# A nanobody against 4a-hydroxytetrahydrobiopterin dehydratase

The target was a bacterial 4a-hydroxytetrahydrobiopterin dehydratase: MTWQTTHNALEKNFTFENFAQAVAFVNHVAHIAETLNHHPDLFVHDYNHVRIRTTTHDQGGITQKDHDLADRIDRLSTDHRT

The starting nanobody, numbered sequentially along its chain: QVQLVESGGGSVQAGGSLRLSCAASGVTSRIGLMGWFRQAPGKQREFVAAIIIRDGVTYYADSVKGRFTITRDNAKNTMYLQMDSLKPEDTAVYYCNALVSRGEGRRALYWGQGTQVTVSS

Structure prediction before any mutation:
Amino acid sequence: MTWQTTHNALEKNFTFENFAQAVAFVNHVAHIAETLNHHPDLFVHDYNHVRIRTTTHDQGGITQKDHDLADRIDRLSTDHRT
Amino acid sequence: QVQLVESGGGSVQAGGSLRLSCAASGVTSRIGLMGWFRQAPGKQREFVAAIIIRDGVTYYADSVKGRFTITRDNAKNTMYLQMDSLKPEDTAVYYCNALVSRGEGRRALYWGQGTQVTVSS
Repeated sequence: MTWQTTHNALEKNFTFENFAQAVAFVNHVAHIAETLNHHPDLFVHDYNHVRIRTTTHDQGGITQKDHDLADRIDRLSTDHRT
Repeated sequence: QVQLVESGGGSVQAGGSLRLSCAASGVTSRIGLMGWFRQAPGKQREFVAAIIIRDGVTYYADSVKGRFTITRDNAKNTMYLQMDSLKPEDTAVYYCNALVSRGEGRRALYWGQGTQVTVSS
């Protein structure tokens, strides 16, 4: 799975075994975002799905800040090659 | 499956130190992140610290920066939380967790049972 470009943002979907796991993952992402001072949209939906969407609003689209955030989120997992 | 077992909790006076351990067993090769959350009575479970297995980068909640240190022993699949300069507000049940890739974009996040930390003034 890779980050997709949709409407001037990077977007990726993640699936967990249950709601509690999805929420815990969102908390990990939130702290990465705070460390980078760059905050994505985080959407927990359909019980165990998380959608993450990042863009740079004051620049009107995707910047290096969005790519840096996306890369850090991918490093949370060993599944970075797909 | 991954199993997580915490240890090292206990009671200390303010200003003291504790070291928590979280040992991972089972299918551990796909763990990408290990972390700590805590929950005080009547409060929501909150993030404390995490370490990225691949590159060793660490993240901390603002409330613990400079006082807590997260590390990992690669040989033992064990994560540690060194807690120094403890304050009464650090009193909580501490839970470790591990984020595991299940392949095909799927993830799982496993929790330990928790260990109690009590800091007396």

Every structure and outcome here was computed, with effects judged by comparing predicted interfaces, and nothing was measured.

## CDR2 and the target's helices

The first mutant combined Y to D at position 59 with A to H at position 108, and the prediction placed it below the incumbent, our starting design. The binder's Y59 had rested against the target's I32 and T35 and hydrogen-bonded to R72, while A108 in CDR3 touched the target's E17. The mutant could not be placed reliably, and neither edit could be singled out.

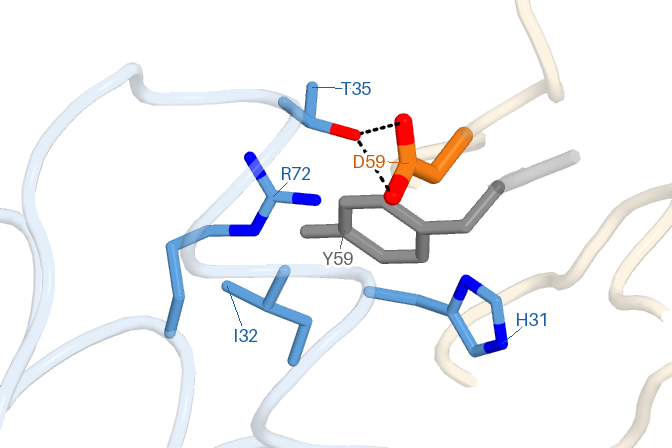
Y to D at position 59 near the target's H31, I32, T35 and R72, with the old side chain gray, the new one orange and target residues blue. In every panel, a dashed line is a polar contact in that particular model; some don't hold up in repeat predictions, and the text doesn't count them.

Applied alone, Y to T at position 59 was predicted to be detrimental, again with an uncertain binding geometry. Both replacements were much shorter than tyrosine, suggesting that this position needed the ring's reach and surface.

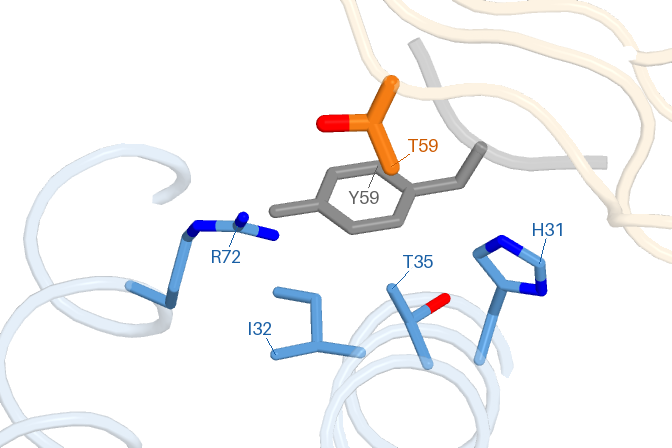
Y to T at position 59 near the target's H31, I32, T35 and R72.

## CDR1 and the target's C-terminal end

With L to T at position 33 and A to S at position 108, binding was expected to strengthen. L33 had leaned on the target's H28 and L76. T33 kept only L76, but hydrogen-bonded to its backbone through both main chain and side chain. S108 hydrogen-bonded to the target's E17, and the binder's S29 and I53 reached the target's R81 and H80, respectively. Either new hydroxyl may have helped, and this pair became the incumbent.

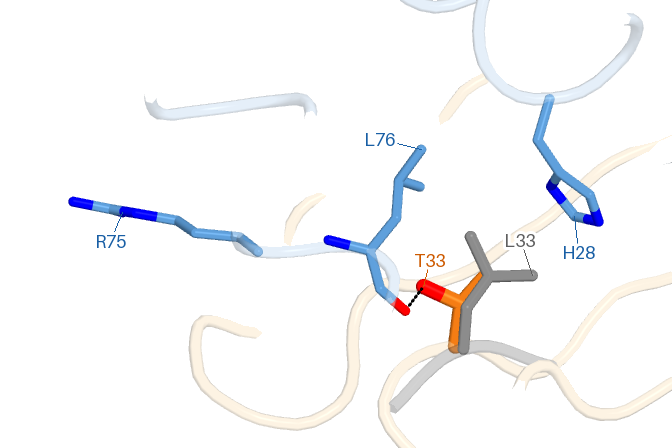
L to T at position 33 beside the target's H28, R75 and L76.

For S to G at position 29, the computed effect on affinity was strongly detrimental. S29 had touched the target's R81, and the mutant had no dependable placement. Glycine may have loosened CDR1 as well as removing that contact.

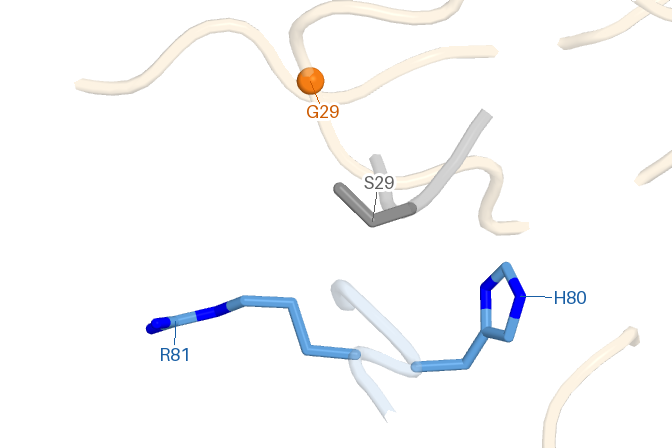
S to G at position 29 near the target's H80 and R81, with the mutant laid onto the earlier design's pose.

After S to D at position 29 and I to T at position 31, predicted affinity stood far below the incumbent's. The binder's I31 had made a backbone hydrogen bond to the target's H80. Aspartate might seem a natural partner for the target's R81, but the complex was too uncertain to show any such pairing.

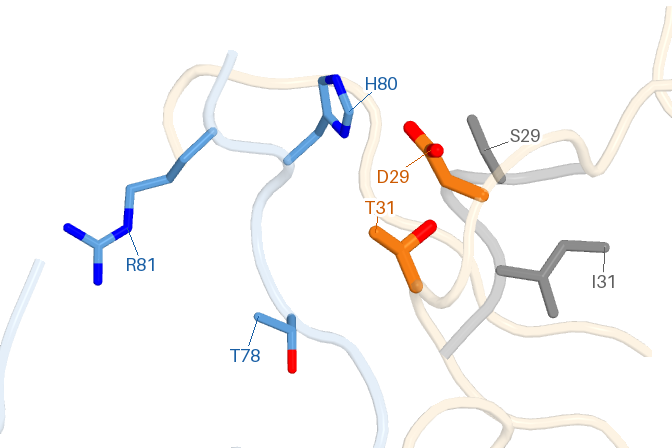
S to D at position 29 and I to T at position 31 near the target's T78, H80 and R81.

## CDR3 and the target's phenylalanines

L to M at position 109 left predicted binding about unchanged, so leucine stayed. L109 had contacted the target's Q21 and A24, with a backbone hydrogen bond to Q21. Methionine kept the side-chain contacts and reached the target's F25 but lost the bond, perhaps an even trade.

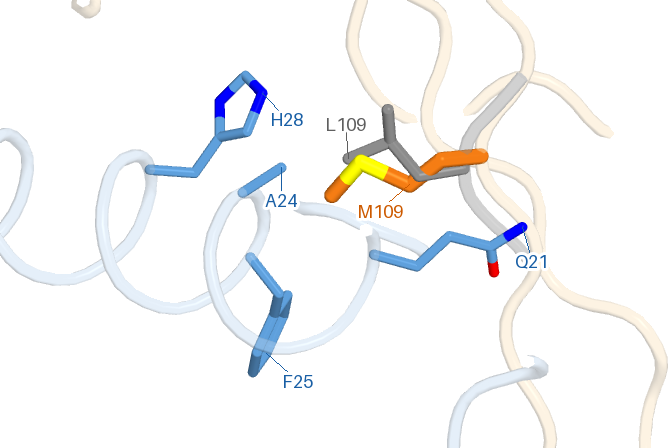
L to M at position 109 beside the target's Q21, A24, F25 and H28.

The prediction for R to L at position 107 placed it far above the incumbent. Arginine had lain against the target's F14, F16 and S77, with its positive charge close to K12. Leucine kept those three contacts and the backbone bond to the target's T15, and added F25, while the binder's G105 also paired with T15's backbone.

A hydrogen bond to the target's S77 disappeared, as did the salt bridge from the binder's R102 to E17. Removing the repulsion and fitting a nonpolar side chain among aromatic rings probably outweighed those losses. L107 was carried forward.

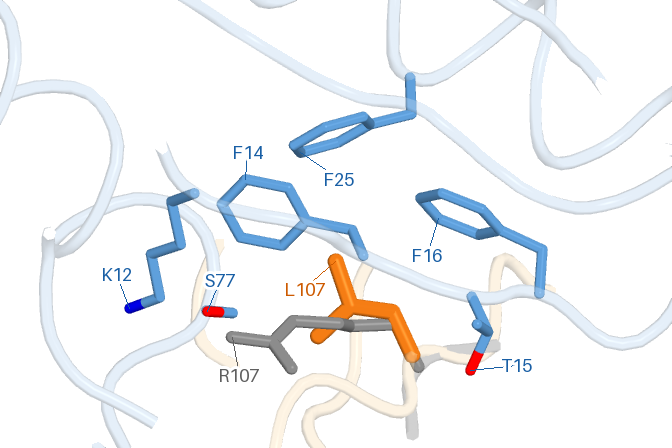
R to L at position 107 among the target's K12, F14, T15, F16, F25 and S77.

Applied together, I to A at position 53 and S to E at position 108 were predicted to be highly detrimental. The shortened side chain at 53 only grazed the target's H80. At 108, a hydrogen bond to the target's E17 gave way to two neighboring negative charges. Both edits plausibly contributed.

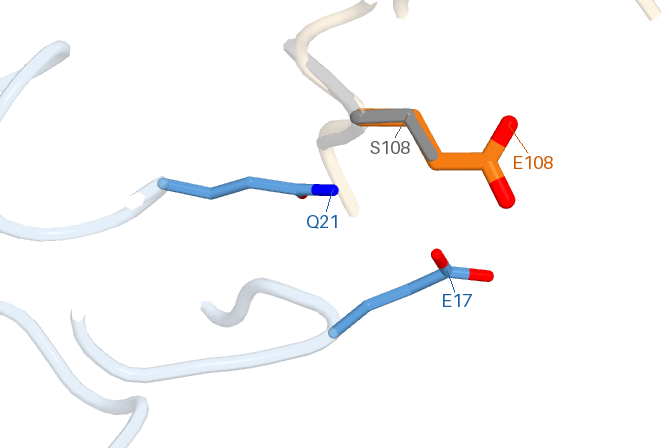
S to E at position 108 near the target's E17 and Q21.

## The target's H28 and its surroundings

With V to I at position 57 and L to V at position 99, binding was expected to strengthen. CDR2's residue 57 still touched the target's R72, while CDR3's residue 99 switched from the target's F25 and L76 to H28 and S77. The binder's L109 now reached F16 and F25, perhaps using room left by the smaller valine. The edits were not separated, and both entered the incumbent.

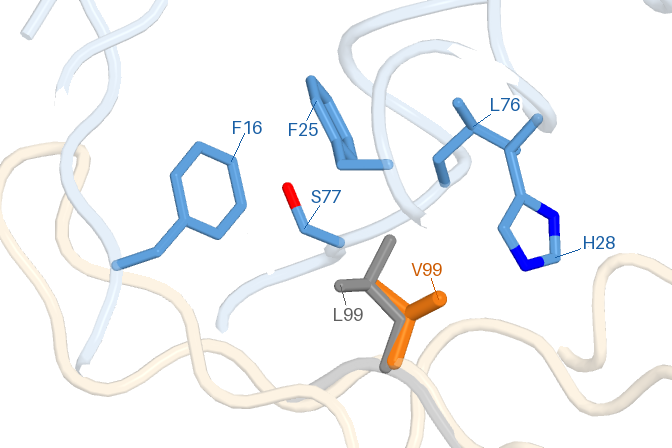
L to V at position 99 among the target's F16, F25, H28, L76 and S77.

For T to S at position 33 with N to L at position 97, the modelled effect on affinity was severely detrimental. Serine preserved threonine's contacts with the target's L76. Leucine, however, could not reproduce N97's hydrogen bond to the target's H28, and the binder's Y59 lost its hold on that histidine too. That made position 97 the likelier cause.

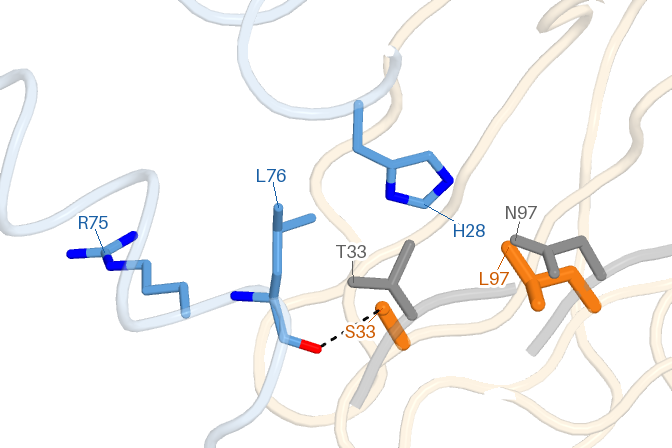
T to S at position 33 and N to L at position 97 near the target's H28, R75 and L76.

After I to V at position 52 and S to N at position 108, predicted affinity stood below the incumbent's. I52 had spanned the target's R72, R75 and L76, whereas valine reached only R75. The binder's Y59 also lost H28 and L76. Since N108 still hydrogen-bonded to the target's E17, looser CDR2 packing seemed the better explanation.

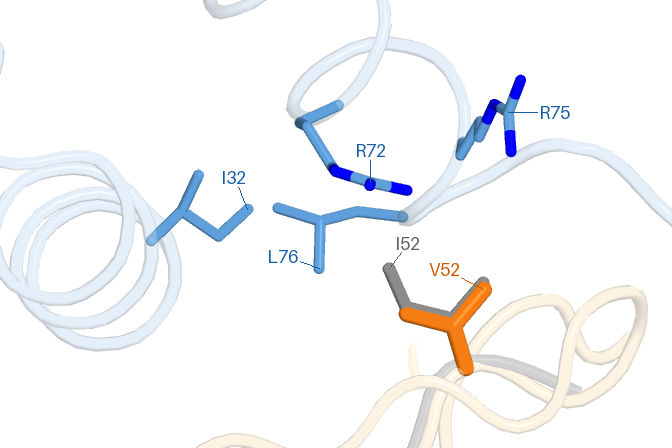
I to V at position 52 beside the target's I32, R72, R75 and L76.

N to R at position 97 with L to V at position 109 greatly weakened predicted binding and left the binder's placement unresolved. N97 had bonded to the target's H28, and L109 had covered F16, Q21, A24 and F25. Arginine may have been too long for asparagine's site, though valine could share the blame.

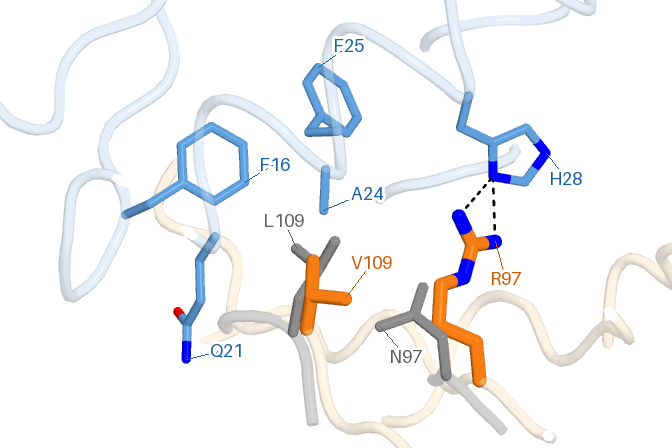
N to R at position 97 and L to V at position 109 near the target's F16, Q21, A24, F25 and H28.

## The target's L76 and the flanks of the site

The prediction for T to P at position 33 with S to F at position 101 placed it far below the incumbent, without a trustworthy complex. Proline lacks both the hydroxyl and the backbone NH available to threonine for bonding to the target's L76. Phenylalanine added considerable bulk where CDR3's S101 had touched the target's S77. Either could have disrupted the fit.

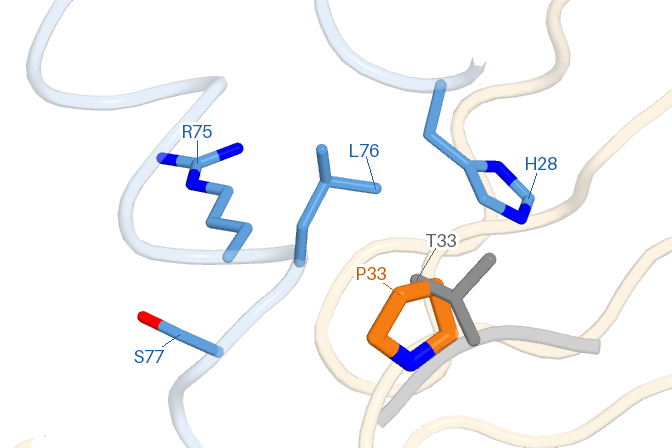
T to P at position 33 near the target's H28, R75, L76 and S77.

Applied together, D to E at position 55 and L to V at position 109 were predicted to be detrimental. Glutamate preserved aspartate's salt bridge to the target's R75. Valine lost the target's F25, and the framework's F47 lost H28. Reduced packing was a plausible cause, although neither edit was tested alone.

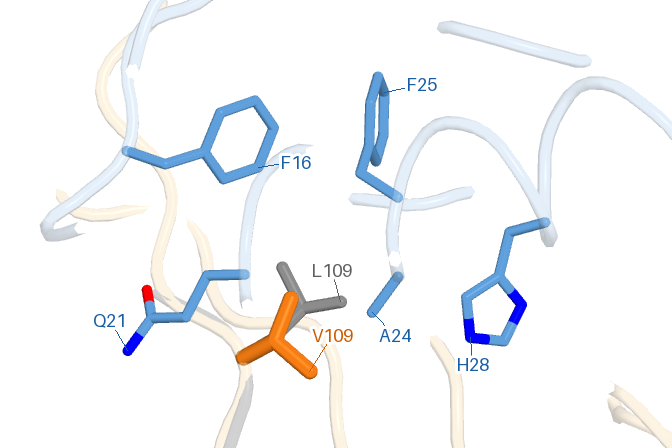
L to V at position 109 beside the target's F16, Q21, A24, F25 and H28.

With T to R at position 33, binding was expected to weaken sharply. No reliable arrangement emerged. Threonine had sat close against the target's L76 backbone, where a long, charged side chain probably had too little room.

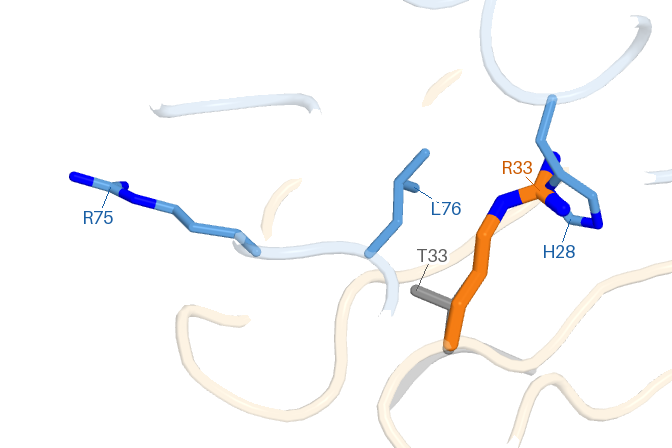
T to R at position 33 near the target's H28, R75 and L76, with the mutant laid onto the earlier design's pose.

For G to V at position 105 with L to F at position 107, the computed effect on affinity was strongly detrimental. Both residues kept their backbone bonds to the target's T15, and valine added a contact with M1. Phenylalanine lost the target's F25, and the binder's I52 lost L76. These modest shifts did not fully explain so large a drop.

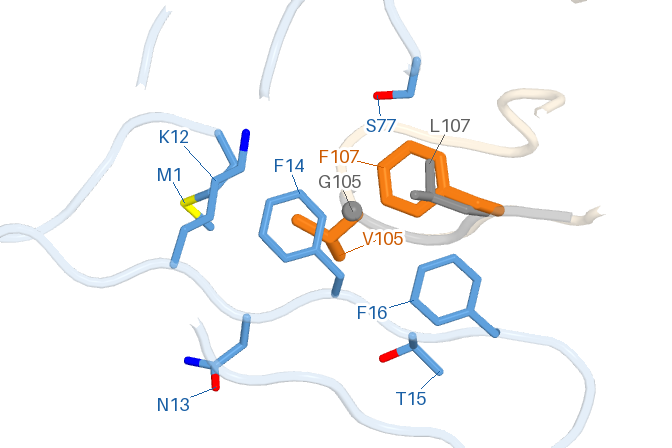
G to V at position 105 and L to F at position 107 near the target's M1, K12, F14, T15, F16 and S77.

## What the target wanted

The best design carried T33, I57, V99, L107 and S108. It had a confidently modelled interface and was predicted to bind far better than the start.

Its sequence: QVQLVESGGGSVQAGGSLRLSCAASGVTSRIGTMGWFRQAPGKQREFVAAIIIRDGITYYADSVKGRFTITRDNAKNTMYLQMDSLKPEDTAVYYCNAVVSRGEGRLSLYWGQGTQVTVSS

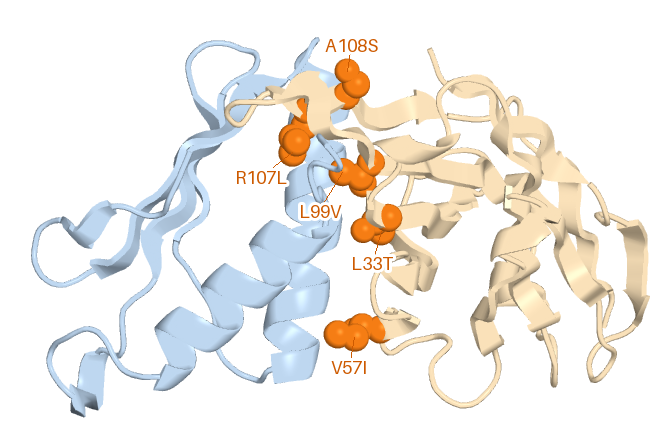
The final complex, with the target pale blue, the binder pale orange and side chains that differ from the start as orange spheres.

The predictions favored nonpolar CDR3 side chains against the target's F14, F16 and F25: leucine at 107 most clearly, with leucine at 109 and valine at 99 nearby. They favored small polar binder residues where hydrogen bonds were available, with T33 at the target's L76 backbone, N97 at H28 and S108 at E17. In CDR2, the preferred design used Y59 and I52 for packing, I57 against the target's R72 and D55 opposite R75. The framework's F37, F47 and W111 covered the helix bearing the target's A24 and H28.

The predictions argued against arginine at binder positions 33 and 107, short replacements for Y59, and glycine at 29. With less certainty, because the edits came in pairs, they also discouraged replacing N97, shortening I52, I53 or L109, and placing an acid beside the target's E17.